Client: The target is glycogen synthase kinase-3 beta from Protostomia.

Target sequence: MSLKDANKVVTVSAYLGQGDKSKEISYTDTKVIGNGSFGVVYQARLCDTDEVVAVKKVLQDRRFKNRELQIMRQLDHPNIVQLKYFFHFVGERKDDVYLNLVLEFVPETVYRVARRYSRQKETIPILFVKLYMYQLLRSLAYIHHKGICHRDIKPQNLLLNPATGVLKLCDFGRSVVYLFHSLIE

Starting minibinder: DLIAEMILEDLEKLVDEPSDEDPLKILMKMFKYGFLALYAALRKKDPKKAKKYLKKFDKLYKEYKKKVKSS

Co-folded model of the target and the binder:
Amino acid sequence: MSLKDANKVVTVSAYLGQGDKSKEISYTDTKVIGNGSFGVVYQARLCDTDEVVAVKKVLQDRRFKNRELQIMRQLDHPNIVQLKYFFHFVGERKDDVYLNLVLEFVPETVYRVARRYSRQKETIPILFVKLYMYQLLRSLAYIHHKGICHRDIKPQNLLLNPATGVLKLCDFGRSVVYLFHSLIE
Amino acid sequence: DLIAEMILEDLEKLVDEPSDEDPLKILMKMFKYGFLALYAALRKKDPKKAKKYLKKFDKLYKEYKKKVKSS
């Protein structure tokens, strides 16, 4: 009985998150880091840069454009998780198409950090609370200026890098575009 | 400002259950009142309202401290 090598290299043709260009990308060291009704999230490493990324895999109805993808392609802000690449993969069932979002990896969340402090009977220090609040508000100002409402602001969707103190908003799976007044212009 | 109202709408989901004294919920309330203070100070130029919201923010941090120590 043999064990499969978890270090297999995956090579795909992917589109850049912004623009119309495509390129071949390779990634390895794939492991599951989350799942839910949307699908599965993997952590992986890009072979060319050694960069750690998240790959969010979602079952896509081929008759509809994925709203999260369409929104994330418009976003470029230091406090919003970056969409680096995306690609489609046809599954074993003939109508199963999976959308794969290759995203910037951010190691923590406000949820996890706050829980860690609380277990130690401590608060997040006030300086960091203010820093995180400011960054969240910057991200919200940016998307609302573009007519996008996130609709799922919660501690689990506020990603944190504890080493740098940077906060990034993620998970636009419930987001909507509210530009119904654009016809008035 | 329409953008400010839409930001507030997103933030209102964080406080829909104010009776829950979970430390994490208190933290999210602080984000709401921090926004209201900044908006009042910088956009509305209303230092009286800004000061009111900052007092609420400070009160919430004291509650946050108390809650984590009692749990």

Consultant: Every structure and binding outcome here is a prediction, with no measured affinity behind it.

Client: Briefly, what does p.Asp10Glu do to binding?

Consultant: It improves predicted binding and is kept. In the binder's first helix, Asp10 hydrogen-bonds to the target's His144 and the backbone of His150 and Arg151. Glu10 preserves those bonds and adds packing against His144, Cys149 and His150. Its extra carbon probably lets it settle better against this loop.

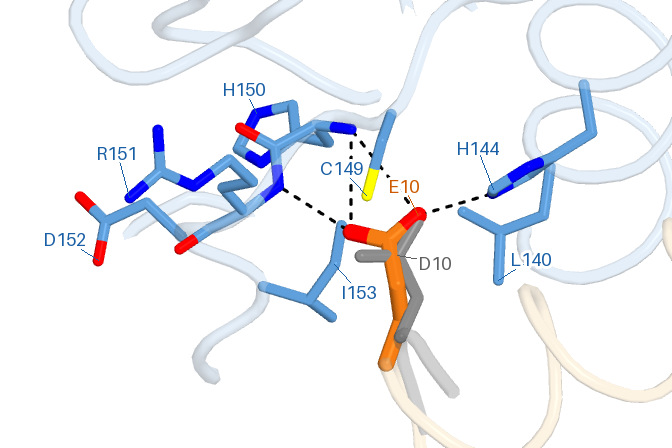
p.Asp10Glu near the target's His144, His150 and Arg151, with the old side chain gray, the new one orange and target residues blue. Here and below, any dashes link polar atoms that lie close in one sampled model; the description keeps to bonds found in a majority of the models.

Client: Is the binder improved by p.Glu21Lys/p.Val68Phe?

Consultant: It appears not; predicted binding worsens against the best design so far. The binder's loop residue 21 loses contact with the target's Arg115, where like charges may now repel. In the third helix, Phe68 only grazes the target's Ser118 and Lys121 to Thr123, where valine sat snugly. Either mutation could be responsible.

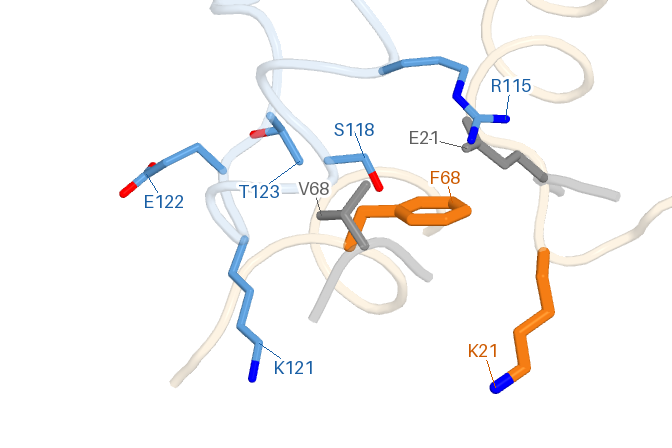
p.Glu21Lys/p.Val68Phe with the target's Arg115, Ser118 and Lys121 to Thr123.

Client: Say whether p.Met30Phe hurts or helps.

Consultant: It hurts predicted binding badly. Met30, in the binder's second helix, just brushes the target's Ile126, Val129 and Met133. Phenylalanine gives no reliable model of the complex, so I can only guess that a rigid ring fits poorly where a flexible chain did.

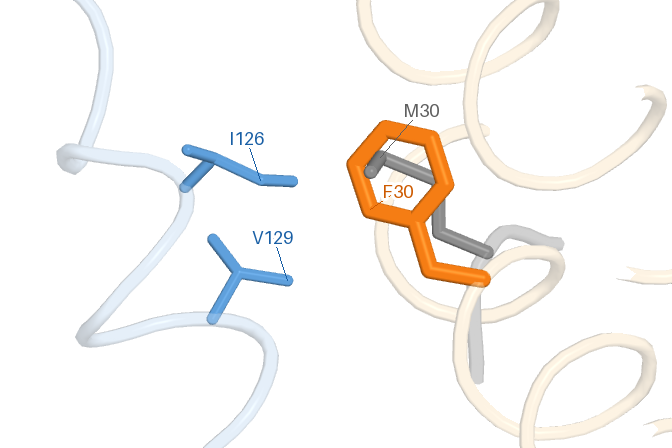
p.Met30Phe beside the target's Ile126 and Val129.

Client: What would you expect p.Lys65Asn to do to binding strength, if anything?

Consultant: Probably nothing; the prediction is about level, so lysine stays. Both side chains rest against the target's Thr123 from the third helix, suggesting that this contact needs neither length nor charge.

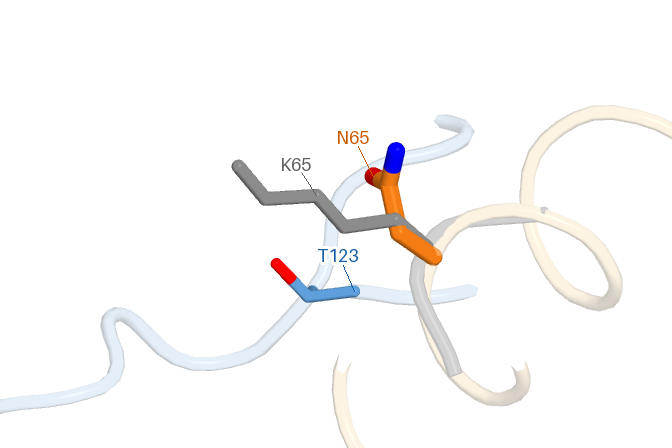
p.Lys65Asn beside the target's Thr123.

Client: And p.Phe31Val, in brief?

Consultant: It improves predicted binding and is carried forward. This second-helix position keeps the target's Met133 and Leu136 while trading Tyr132 for Leu137. The binder's Phe57 also reaches Met133, though its Tyr61 loses a hydrogen bond to the target's Thr123. The smaller side chain may let the helices repack over this hydrophobic patch.

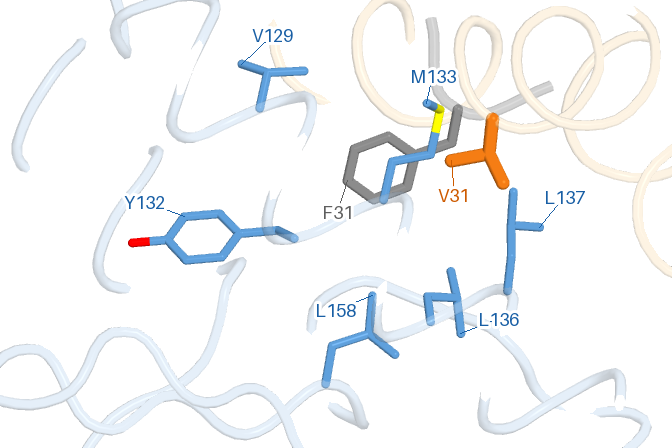
p.Phe31Val among the target's Tyr132, Met133, Leu136 and Leu137.

Client: Does going back with p.Glu10Asp improve this design?

Consultant: It appears not; predicted binding falls sharply. Aspartate makes the same hydrogen bonds but loses the target's Cys149. That small change hardly explains so large a drop, but glutamate's longer reach again looks preferable.

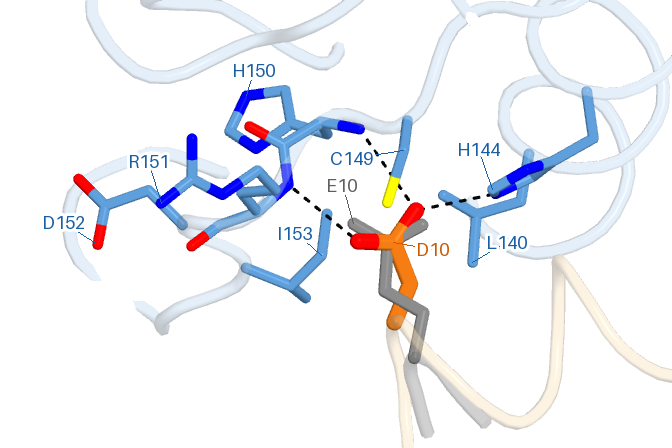
p.Glu10Asp with the target's His144 and Cys149 to Ile153.

Client: Does p.Ile3Leu/p.Leu24Met hurt or help?

Consultant: It hurts, in the prediction. In the first helix, Leu3 keeps the target's His145 but loses His144. In the second, Met24 touches the target's Tyr111, Ala114 and Pro155, just as leucine did. The lost histidine contact may matter, but the two mutations cannot be separated.

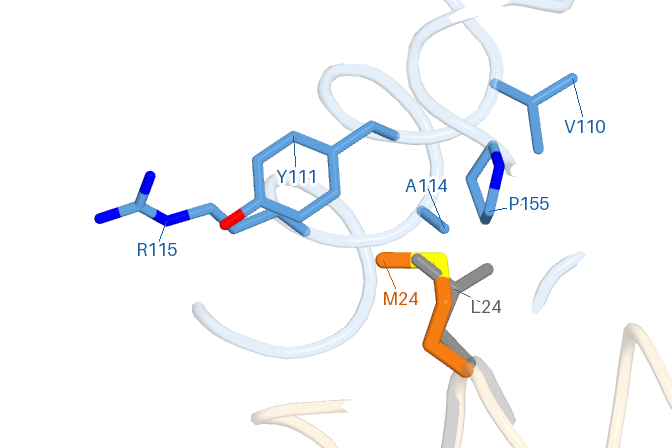
p.Leu24Met near the target's Tyr111, Ala114 and Pro155.

Client: What would you expect from p.Phe57His?

Consultant: Probably much weaker binding, with no dependable binding pose predicted. From the third helix, Phe57 lies against the target's Ile126, Lys130 and Met133. A smaller, polar ring presumably covers this largely greasy surface poorly.

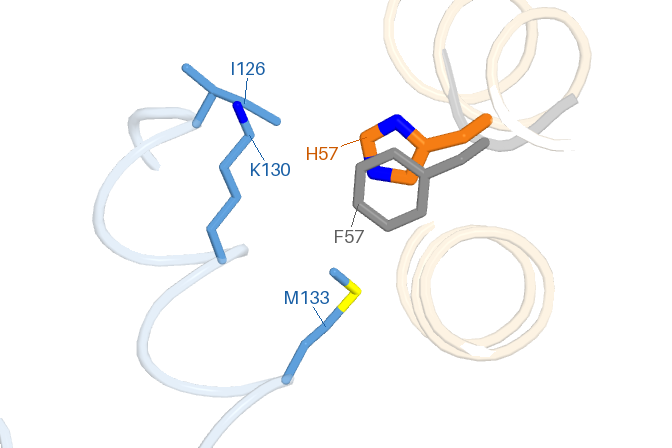
p.Phe57His with the target's Ile126, Lys130 and Met133.

Client: Briefly, p.Pro18Asn/p.Val31Phe and binding?

Consultant: The pair improves predicted binding, giving the best design so far. Asn18, in a binder loop, skims the target's Pro155, whereas proline had no lasting contact. Phe31 regains the target's Tyr132, and the binder's Tyr61 recovers its bond to Thr123. Since valine previously beat phenylalanine, Asn18 may be what tips the balance, perhaps by freeing the loop, but it has not been tried on its own in the Val31 design.

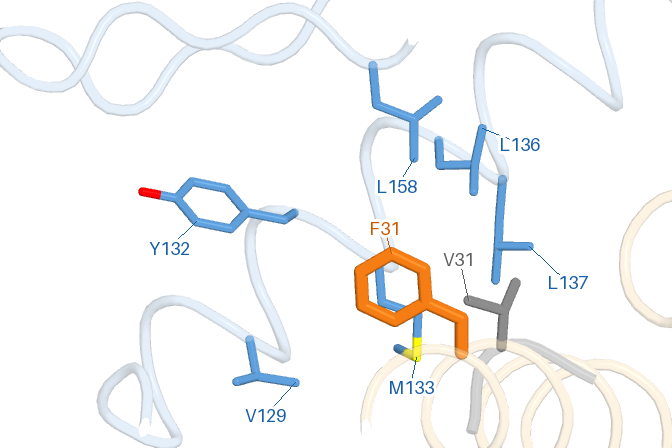
p.Val31Phe among the target's Tyr132, Met133, Leu136 and Leu137.

Client: Is that design improved by p.Val68Asp?

Consultant: It appears not; modelled binding is far worse. Asp68 gains a hydrogen bond to the target's Ser118 but gives up valine's packing on Lys121 and Glu122, and the binder's Tyr61 loses Thr123. A negative charge near Glu122 may be costly, and one new bond seems poor compensation.

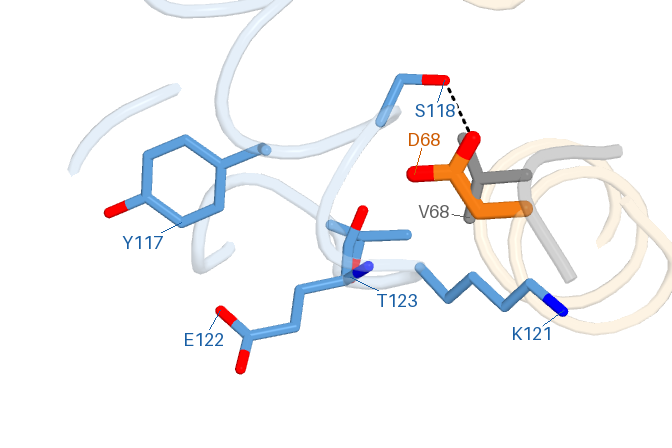
p.Val68Asp near the target's Ser118 and Lys121 to Thr123.

Client: Tell me whether p.Gly34Ile hurts or helps.

Consultant: It hurts predicted binding greatly. Gly34, in the second helix, scarcely meets the target's Met133. Isoleucine presses against it, but the binder's Ile3 and Met6 lose the target's His144, and its Leu11 loses Leu137. The added bulk may wedge the first helix away.

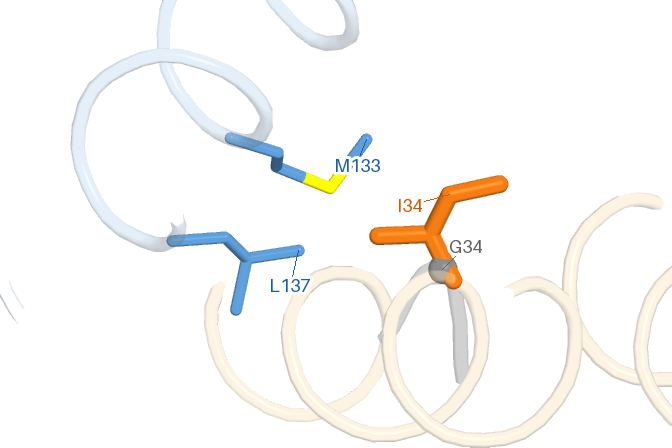
p.Gly34Ile facing the target's Met133 and Leu137.

Client: And what would you expect of the smaller p.Gly34Ala?

Consultant: Again, much weaker predicted binding. Alanine also contacts the target's Met133, while the binder's Met6, Leu11 and Met30 lose His144, Leu137 and Val129, respectively. Even a methyl group seems too much here.

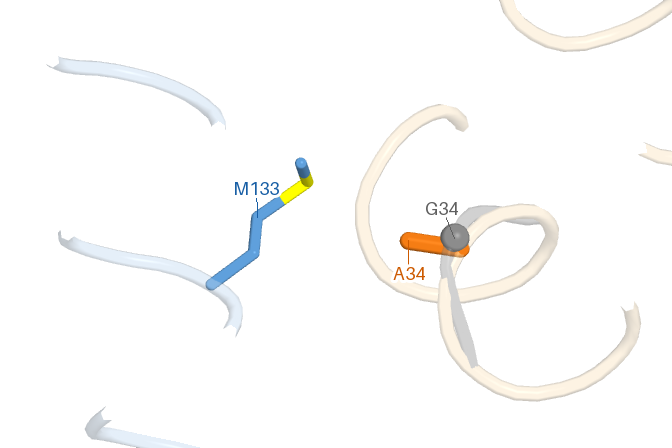
p.Gly34Ala facing the target's Met133.

Client: In short, what does p.Glu10Gln do?

Consultant: It impairs predicted binding. Gln10 still touches the target's His144 and Ile153, but the hydrogen bonds to His144 and the backbone of His150 and Arg151 disappear. Glutamine matches glutamate's length, so the charged carboxylate, a stronger hydrogen-bond acceptor, probably matters too.

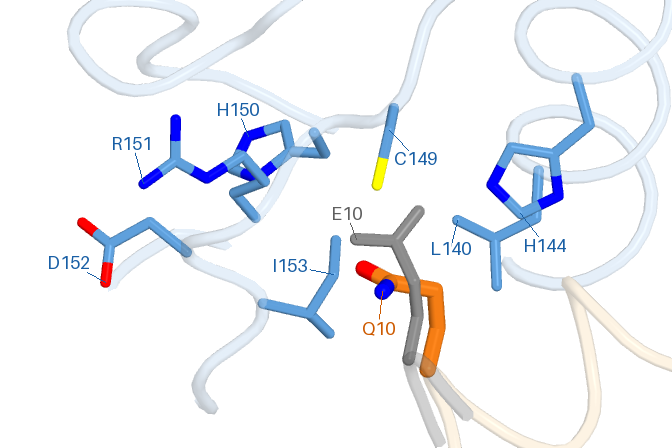
p.Glu10Gln with the target's His144, His150, Arg151 and Ile153.

Client: Is p.Met6Arg an improvement?

Consultant: It appears not; predicted binding hardly changes, and methionine stays. Arg6, in the first helix, loses the target's Cys149 but keeps His144 and Tyr178. Its long carbon stem can plausibly stand in for methionine.

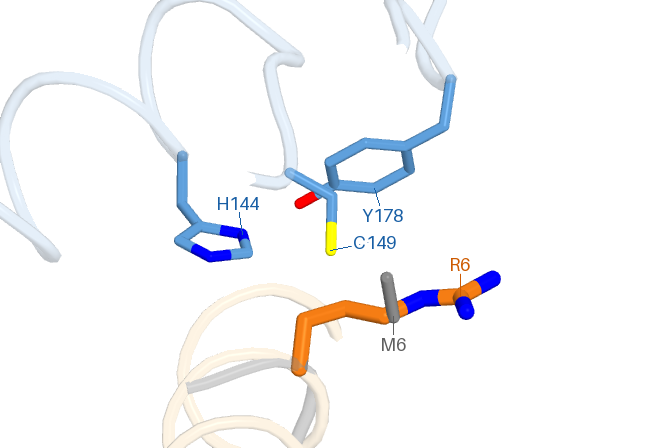
p.Met6Arg near the target's His144, Cys149 and Tyr178.

Client: Would p.Leu2Ala/p.Phe31Tyr hurt or help?

Consultant: It is predicted to hurt. At the start of the first helix, Ala2 loses leucine's contact with the target's Phe180. Tyr31 keeps the target's Tyr132, Met133 and Leu136 but brings a hydroxyl into hydrophobic surroundings, and the binder's Tyr61 again loses Thr123. Either mutation could contribute.

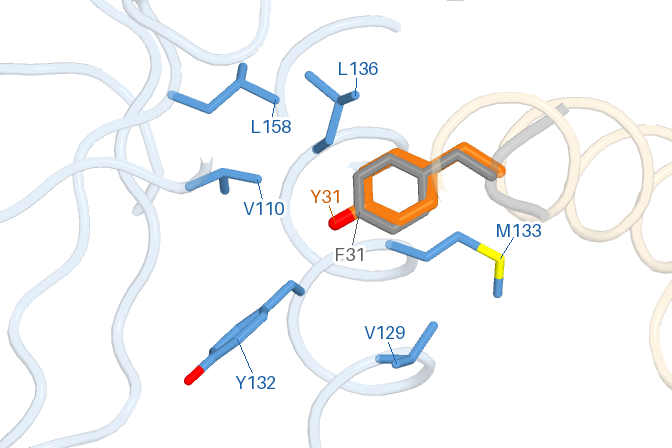
p.Phe31Tyr among the target's Tyr132, Met133 and Leu136.

Client: What do you expect p.Glu10Gln/p.Leu14Phe to do?

Consultant: Probably weaken binding a great deal. Here Gln10 bonds to the target's His144 and Arg151 backbone but not to His150. In the same helix, Phe14 keeps the target's Lys154 and Pro155 but loses Ile153, and the binder's Leu11 leaves Leu137 and Leu140. The predicted loss exceeds that of p.Glu10Gln alone, suggesting that the ring adds a cost.

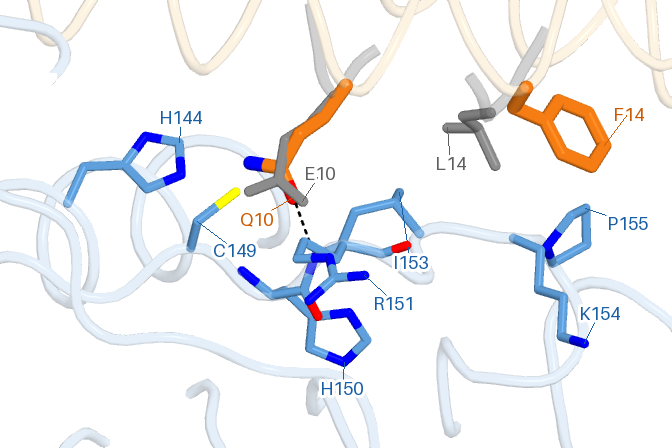
p.Glu10Gln/p.Leu14Phe with the target's His144, Cys149 to Arg151 and Ile153 to Pro155.

Client: Briefly, p.Ile7Gly and binding?

Consultant: It severely impairs predicted binding. The binder's Ile7 nestles against the target's Leu140 and His144, whereas glycine retains only a faint touch on His144. It probably leaves a cavity and may loosen the first helix.

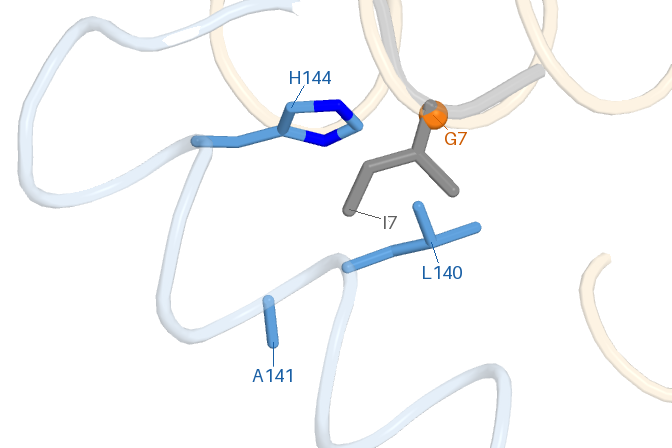
p.Ile7Gly near the target's Leu140, Ala141 and His144.

Client: Which design comes out best overall?

Consultant: The one carrying p.Asp10Glu/p.Pro18Asn, with position 31 back at phenylalanine. It is predicted to bind far better than the starting design, with a confidently modelled interface.

Final sequence: DLIAEMILEELEKLVDENSDEDPLKILMKMFKYGFLALYAALRKKDPKKAKKYLKKFDKLYKEYKKKVKSS

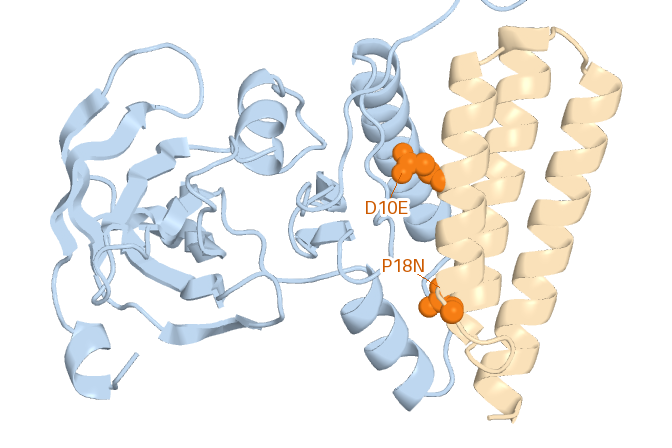
The final complex, with the target pale blue, the binder pale orange and side chains that differ from the start as orange spheres.

Client: So what does this target want from a binder?

Consultant: The predictions favor glutamate at binder position 10, with the length and charge to engage the target's His144 and the backbone of His150 and Arg151. Around it, they favor hydrophobic packing: the binder's Ile7, Leu11 and Leu14 on the target's Leu137, Leu140 and Ile153 to Pro155, Phe31 near Met133 and Leu136, and Phe57 on Ile126 and Lys130. Valine can also serve at 31, and the best design has Asn18 in the loop.

In the binder's third helix, Tyr61 hydrogen-bonds to the target's Thr123 and nearby backbone, and compact, uncharged Val68 suits the surface around Lys121. Binder positions 6 and 65 tolerate the substitutions tried. The predictions argue against a side chain at 34, phenylalanine at 30 and probably 14, histidine at 57, aspartate at 68, glycine at 7, and a shorter or neutral residue at 10.